# Binder variants against a helical surface of a Turicibacter acetyltransferase

The binder covered a mostly helical surface on a GNAT family acetyltransferase from Turicibacter. One stretch offered tryptophan, valine and leucine side chains, while a more polar stretch beside it ran into a loop. The structures and effects reported here came from computational prediction, not measurement, and real binding may differ.

Target sequence: MINKIIHCELAYSRCFSKEIKTVHGIRFTDSELLDMYDHNYTYLPKISTNIITQEVLDCFKTQDFCKLVSYEPPIDSIPNGEISLMGVYQFDWTEVLNLKDRDDLVIEVLKQIDTVADLIACDLAHDEQTLGYDFCVRRATRRKNVYLSNDGVDCYIAYYKGHPIGKCDLFIHDEIAKIEDFGVNPCYQHQGFGTAILKSMIETAIQQNCQLIYLVTDEEDTAKDMYQKLGFHKIAQRTDYFFKRP

Starting minibinder, 93 residues: MKLTADEAIDILSSQAFEKELKEKFGEERVEFFKELRDILKSKIRRLGFDSEEIDRLFNELKEALASGDRFRALKAIIQLQRAYERAVEEARR

This is the structural model for those sequences.
Amino acid sequence: MINKIIHCELAYSRCFSKEIKTVHGIRFTDSELLDMYDHNYTYLPKISTNIITQEVLDCFKTQDFCKLVSYEPPIDSIPNGEISLMGVYQFDWTEVLNLKDRDDLVIEVLKQIDTVADLIACDLAHDEQTLGYDFCVRRATRRKNVYLSNDGVDCYIAYYKGHPIGKCDLFIHDEIAKIEDFGVNPCYQHQGFGTAILKSMIETAIQQNCQLIYLVTDEEDTAKDMYQKLGFHKIAQRTDYFFKRP
Amino acid sequence: MKLTADEAIDILSSQAFEKELKEKFGEERVEFFKELRDILKSKIRRLGFDSEEIDRLFNELKEALASGDRFRALKAIIQLQRAYERAVEEARR
């Protein structure tokens, strides 16, 4: 199970980033968007204090940060590092028909350049206060190239009465579906729109023969409570280690 | 080759079909599938089988239930629901 998840996670990262083998793992780099840390990280199949130290020093040769990702049990304390605990949650596909739908939503895959403004609008509504206008626009602009390719990640935008009110990415690889970058614009939250968007992603994955349907979310974020109520269950843990050069 | 609406309704109403549903999916899930079956029966009776897609998907559901493949059956049910929704939309034009 976890090896299939890791395989899918690495395939997802290849959509956005150049892959380079390091001594201890696999490094992903997106030189066009260095401050997007999900595009610029090193996967470590094995982890120890010594391995972390060596990989951080190697990262610092060319950049002022290092993000490391591991699916092994977390190391309790890392000097000068920030630790984030992420949960891997699988949807119980037998629950999909229990999810409520909304007939007044239109959910469209982003396939045309002229709908990128709707993507940017959703990103700004969700993240502008936390991440800033410039980063949100740069992120959406960088990621649209992947979304507009026929071999990449599918970005879906949800419309209510003609207005973009949310988005979600769906990545399918070897009959495994990763749900990513899900959001409902704040003024439309808690009205069943999120459930309807997620139901649409899950049904699409089932139609493409995906029995393994998963997402990764921060264990400190209340969003995981919503996912669990909808039928997601934690099946693994990912630990993210982040370092800045002093 | 092609099922009539009466033949589809007869199959969906049979005790053999209900027994297969109970045996393949267990009691808890059977009630959910029975509700969906009743919705499909009602819609088939009103609209009939006027689409090759709906006929093909209904036969797929029958095959999935007979084989006991719950995921395959669920997939077919989802596809039938979406195909029915499209047929209703077309009929309203």

Most starting contacts came from the binder's fifth helix. Each step edited the running best, initially this design.

## The hydrophobic patch and its margins

The first step changed binder Arg29 to His and Phe71 to Gln. Arg29, in helix 3, had hydrogen-bonded to the backbone of target Thr94 and formed a salt bridge with Glu95. Phe71, in helix 5, had nestled among target Trp93, Ile206, Asn209, Cys210 and Gln211. Predicted binding was much weaker, and the binder could not be placed reliably. Losing either the charge pair or the aromatic packing could have been responsible.

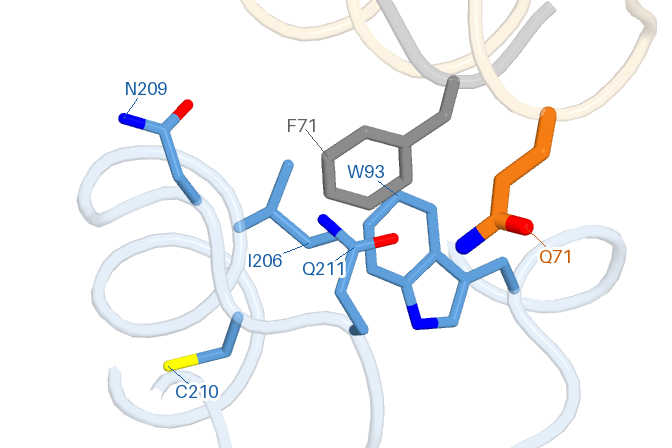
Phe71 to Gln, with the old side chain gray, the new one orange, and target Trp93, Ile206, Asn209, Cys210 and Gln211 blue. Throughout, dashed lines are the polar contacts of just the one model drawn; some don't hold up in repeat predictions, and the text doesn't count them.

Binder Glu18 to Phe altered a helix 2 residue with no consistent target contact. The predicted effect was positive, and the variant became the running best. The new ring made no steady contact either, so the contacts did not explain the gain.

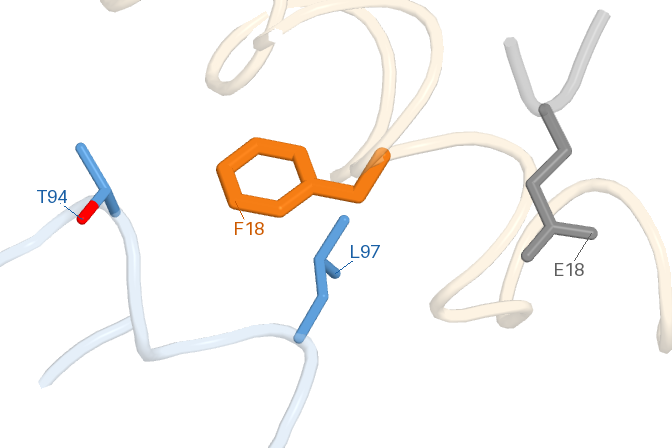
Glu18 to Phe near target Thr94 and Leu97, with the old binder laid onto the new pose.

In binder helix 5, Arg70 to Asp was paired with Gln81 to Lys. Arg70 had rested against target Trp93, while Gln81 had only grazed Leu97 and Glu203. Predicted binding was stronger, and both edits were carried forward. Asp70 still lay against Trp93, and Lys81 formed salt bridges with target Asp101 and Glu203, despite the nearby positive charge of target Lys199. These bridges plausibly contributed, although neither edit was tested alone.

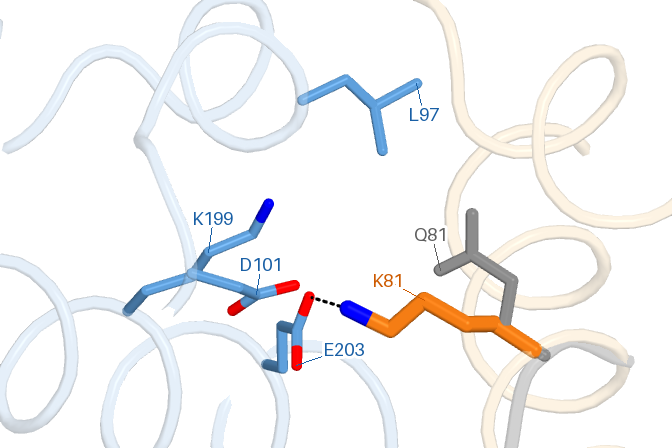
Gln81 to Lys among target Leu97, Asp101, Lys199 and Glu203.

The next step combined binder Phe71 to Leu with Leu74 to Val. Phe71 had spanned target Trp93, Ile206 and the loop, and Leu74, a helical turn away, had covered Trp93, Val96 and Leu97. The pair was expected to hurt greatly. Leu71 reached only Trp93 and Gln211, and Val74 only Trp93, suggesting that the smaller side chains left the patch underfilled. Binder Gln15 and Ile77 gained contact with target Leu97, but Lys81 lost its bridge to Glu203 and Arg82 its hydrogen bond to target Ser200.

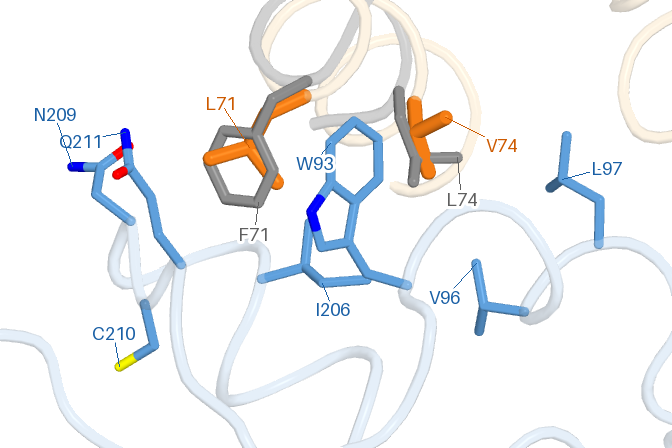
Phe71 to Leu and Leu74 to Val, with target residues including Trp93, Val96, Leu97 and Gln211.

Binder Gln15 to Thr came with Lys81 to Tyr. Gln15, in helix 2, had touched target Asn98, and Lys81 had bridged Asp101 and Glu203. This variant was expected to be a weaker binder. The pose shifted and neither new residue kept a steady contact, so either loss might have mattered.

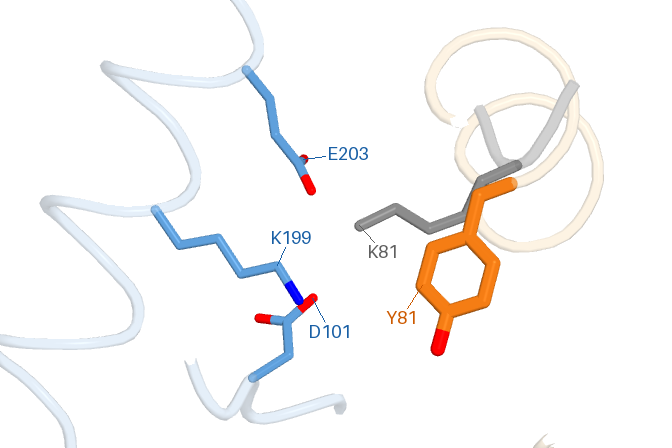
Lys81 to Tyr beside target Asp101, Lys199 and Glu203.

Binder Phe71 to Val replaced the ring lying between target Trp93 and the loop. The predicted effect was strongly negative, and no dependable pose emerged. Valine, short and branched near the backbone, probably could not span this site.

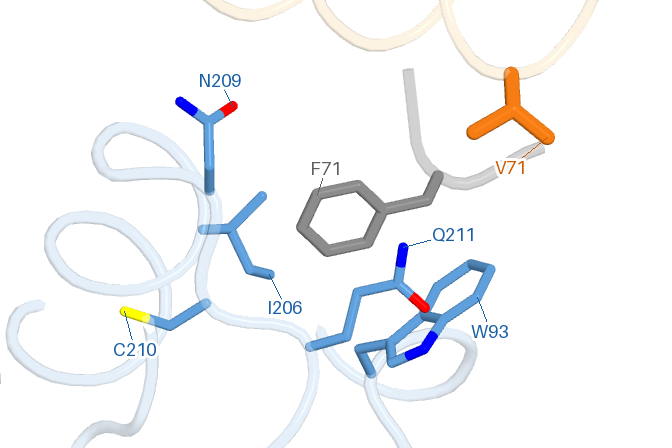
Phe71 to Val, laid onto the earlier pose, near target Trp93, Ile206 and Asn209 to Gln211.

## The polar helix and adjoining residues

Binder Leu74 to Ile was tried with Lys75 to Trp. Leu74 had covered the hydrophobic patch, while Lys75 had lain along target Ile206 and Gln207 and hydrogen-bonded to Asn209. Predicted binding was far weaker, with the binder's placement uncertain. Altered branching at position 74 and a bulky ring in place of the flexible lysine were both possible causes.

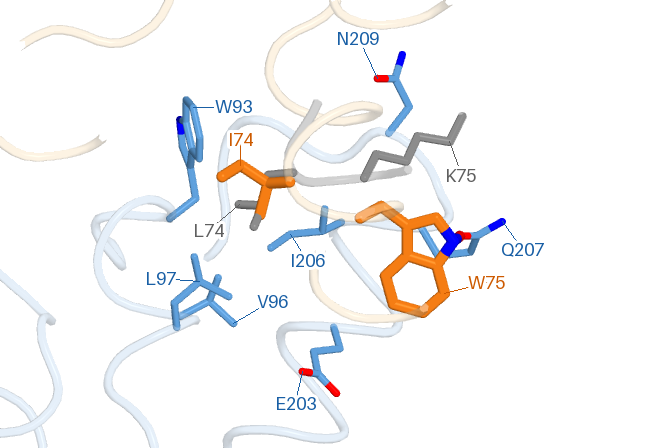
Leu74 to Ile and Lys75 to Trp, with target residues including Trp93, Leu97, Gln207 and Asn209.

Binder Arg82 to Tyr changed a helix 5 residue that had formed a salt bridge with target Glu203 and hydrogen bonds with Thr204, Gln207 and the Ser200 backbone. Predicted binding was essentially unchanged, and the running best kept arginine. Tyr82 hydrogen-bonded to Glu203 and preserved the packing against Glu203 and Gln207. Elsewhere, binder Phe25 met target Thr94, and binder Arg29 paired with Glu95. Together these contacts may have offset the lost bonds.

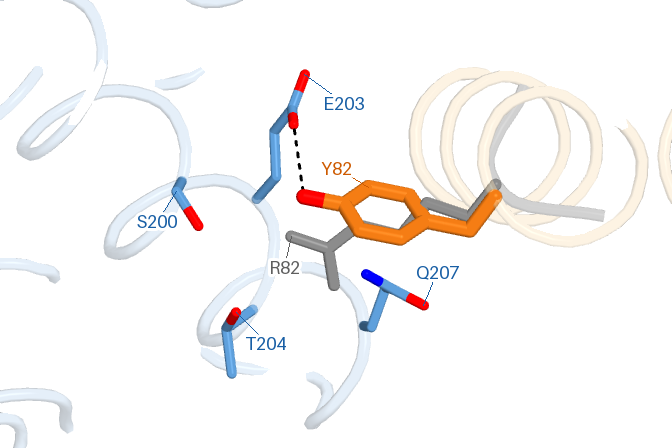
Arg82 to Tyr facing target Ser200, Glu203, Thr204 and Gln207.

Another step joined binder Ile78 to Arg with Arg82 to His. Ile78 had sat against target Glu203, Ile206 and Gln207, beside the polar network of Arg82. The edits were expected to hurt severely, and the model found no convincing arrangement. Burying a charge at position 78 may have been costly, as may the shorter reach of histidine.

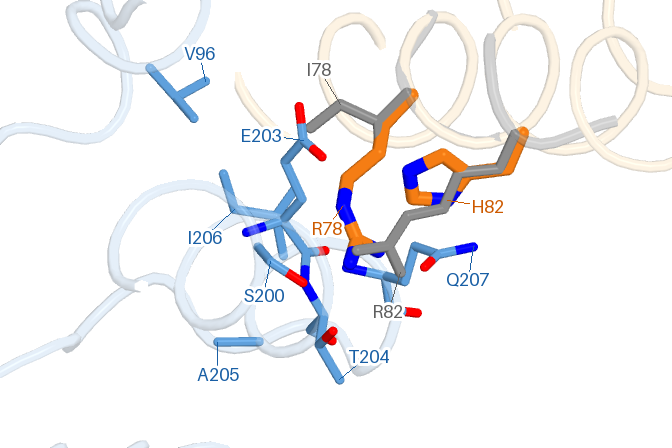
Ile78 to Arg and Arg82 to His, laid onto the earlier pose, near target Glu203, Ile206 and Gln207.

Binder Lys81 to Tyr was then made alone, replacing the partner of target Asp101 and Glu203. The predicted effect was large and negative. Tyrosine merely brushed Asp101, and binder Arg82 lost its hydrogen bond to target Thr204. Removing the positive charge was the likely cause, though the contacts did not explain why the earlier pairing with Gln15 to Thr cost less.

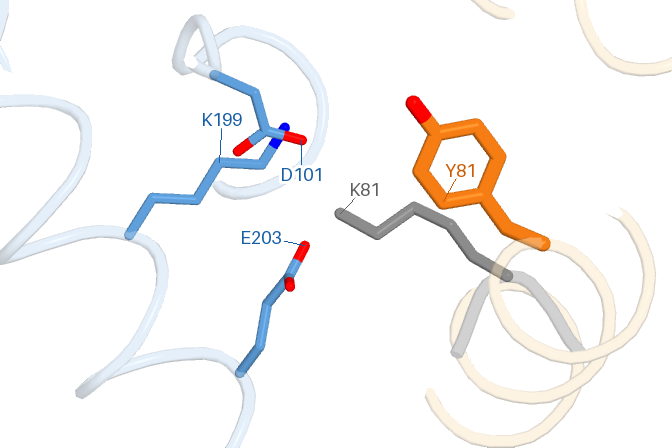
Lys81 to Tyr with target Asp101, Lys199 and Glu203.

## The surface around Trp93 and the acidic pair

Binder Phe71 to Ala exchanged the ring contacting target Trp93, Ile206 and the loop for a methyl group. The variant was expected to be a much weaker binder. It had no reliable pose, presumably because alanine left the site largely empty.

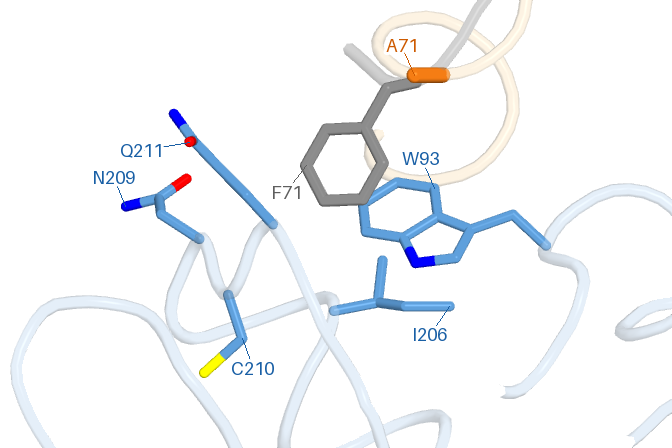
Phe71 to Ala among target Trp93, Ile206 and Asn209 to Gln211.

Binder Ser13 to Glu accompanied Leu74 to Gly. Ser13, in helix 1, had scarcely reached target Leu97, whereas Leu74 had engaged Trp93, Val96 and Leu97. Predicted binding was much weaker, and the complex was poorly defined. Glycine removes hydrophobic packing and tends to destabilize helices, but its effect could not be separated from that of the glutamate.

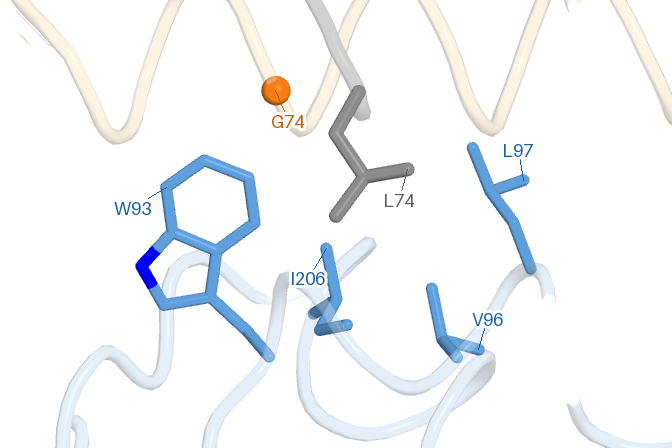
Leu74 to Gly opposite target Trp93, Val96, Leu97 and Ile206.

Binder Phe71 to Asn put an amide where the ring had met target Trp93, Ile206 and the loop. This was expected to hurt substantially. No trustworthy pose resulted, consistent with a small polar group being unable to replace a broad nonpolar face.

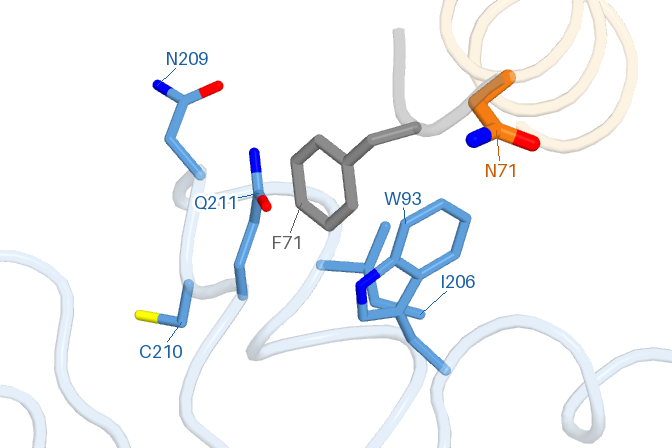
Phe71 to Asn, laid onto the earlier pose, near target Trp93, Ile206 and Asn209 to Gln211.

Binder Lys81 to Phe returned to the residue bridging target Asp101 and Glu203. The predicted effect was sharply negative. The ring settled against target Leu97, and binder Arg82 lost its hydrogen bonds to Ser200 and Thr204. Hydrophobic contact apparently could not substitute for charge pairing here.

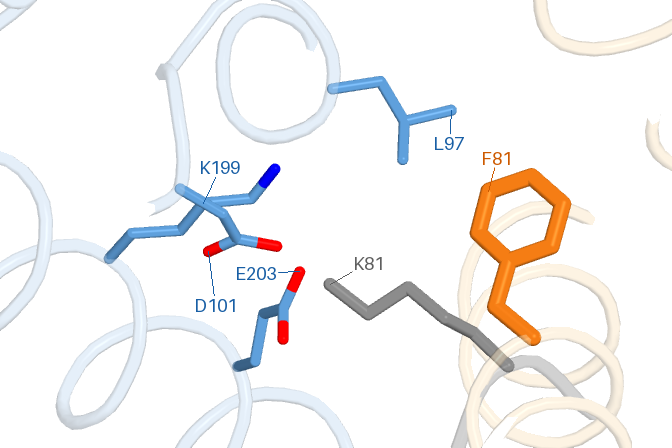
Lys81 to Phe among target Leu97, Asp101, Lys199 and Glu203.

Binder Lys81 to Arg offered a guanidinium group to the same two target acids. The predicted effect was about neutral, and lysine stayed in the running best. Arg81 remained near target Lys199 and paired with Glu203 but not Asp101. A positive charge reaching Glu203 therefore seemed sufficient.

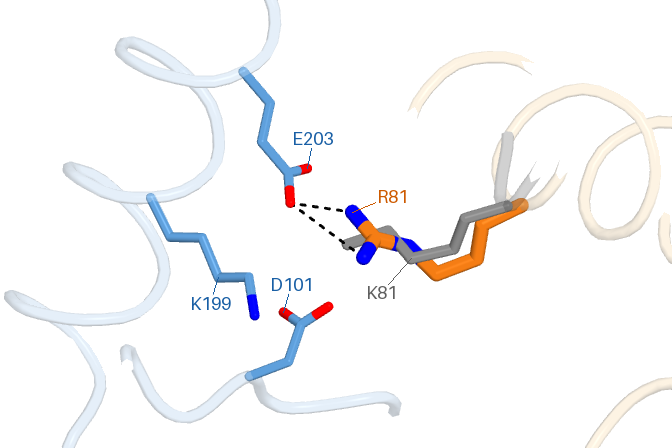
Lys81 to Arg beside target Asp101, Lys199 and Glu203.

Binder Phe71 to Leu, this time alone, altered the contact with target Trp93, Ile206 and the loop. Predicted binding was far weaker. Leucine retained Trp93, Ile206 and Gln211 but missed Asn209 and Cys210, suggesting that the ring's size and shape mattered as well as its hydrophobicity.

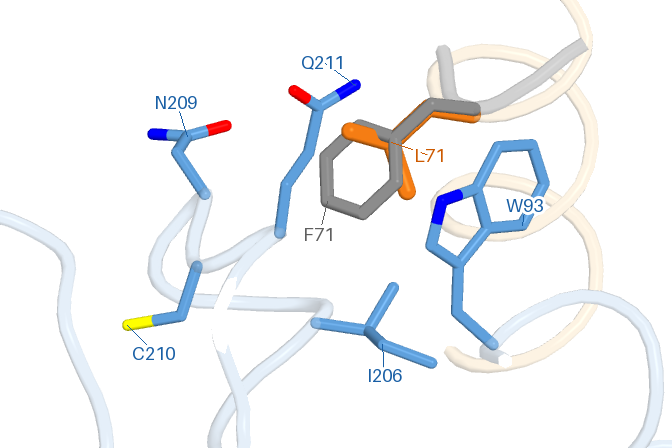
Phe71 to Leu among target Trp93, Ile206 and Asn209 to Gln211.

## The target loop and the periphery

Binder Phe71 to Tyr was combined with Arg82 to Ile. Phe71 had fitted against the target loop, and Arg82 had bonded along the polar helix. A far weaker binder was expected, and its position was unresolved. The added hydroxyl may have fitted poorly, while isoleucine's side chain could not form the hydrogen bonds available to arginine or tyrosine.

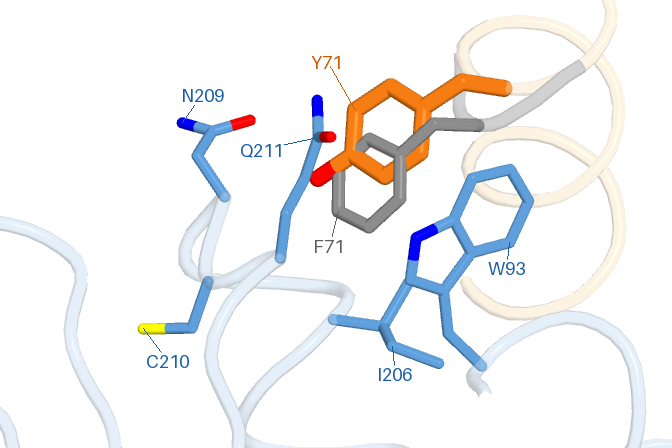
Phe71 to Tyr, laid onto the earlier pose, near target Trp93, Ile206 and Asn209 to Gln211.

Binder Lys22 to Arg changed a helix 2 residue that had made no persistent target contact. Predicted binding was much stronger, and the edit was kept. Arg22 also lacked a steady contact, but binder Gln15 and Ile77 now rested against target Leu97. A small adjustment of the helices was possible, although the contacts did not establish the cause.

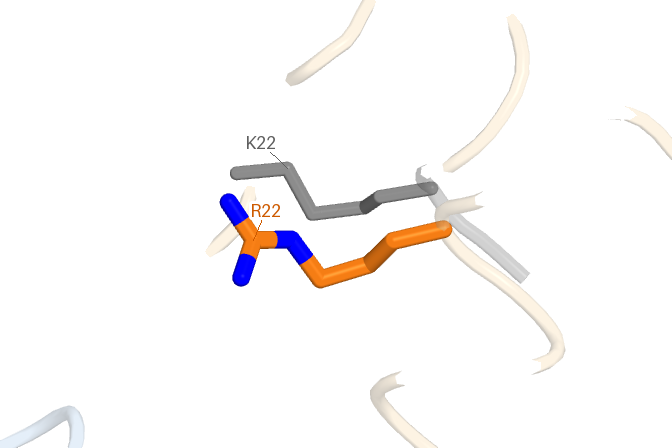
Lys22 to Arg, with no target residue close enough to be drawn.

## The interface as a whole

The best design carried Glu18 to Phe, Lys22 to Arg, Arg70 to Asp and Gln81 to Lys. Its predicted binding was far stronger than that of the start, and its interface was modelled confidently, with binder Phe18 now touching target Leu97.

Final sequence: MKLTADEAIDILSSQAFFKELREKFGEERVEFFKELRDILKSKIRRLGFDSEEIDRLFNELKEALASGDDFRALKAIIQLKRAYERAVEEARR

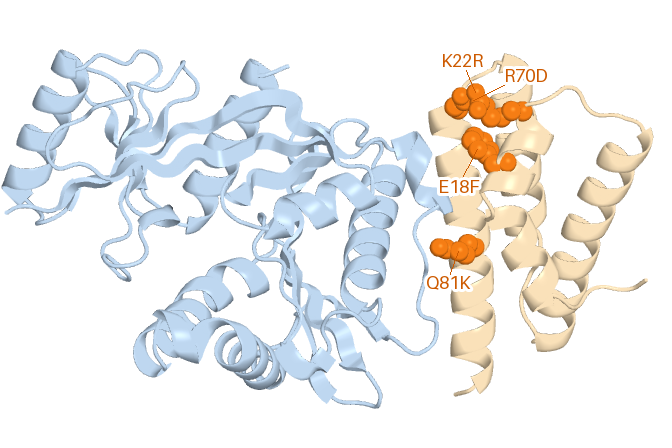
The final complex, with the target pale blue, the binder pale orange and side chains differing from the start as orange spheres.

The predictions favored an interface carried by binder helix 5: phenylalanine at position 71 between target Trp93 and the loop, and a positive side chain at 81 reaching target Glu203. They also supported leucine at 74 on the hydrophobic patch, lysine at 75 beside target Asn209 and isoleucine at 78 against target Ile206, although these were changed only in paired edits. Position 82 accepted arginine or tyrosine, both able to bond with Glu203. In helix 2, Phe18 and Arg22 were favored for less evident reasons. The predictions argued against smaller or polar residues at 71, uncharged aromatics at 81 and, more tentatively, shrinking position 74 or placing a charge at 78.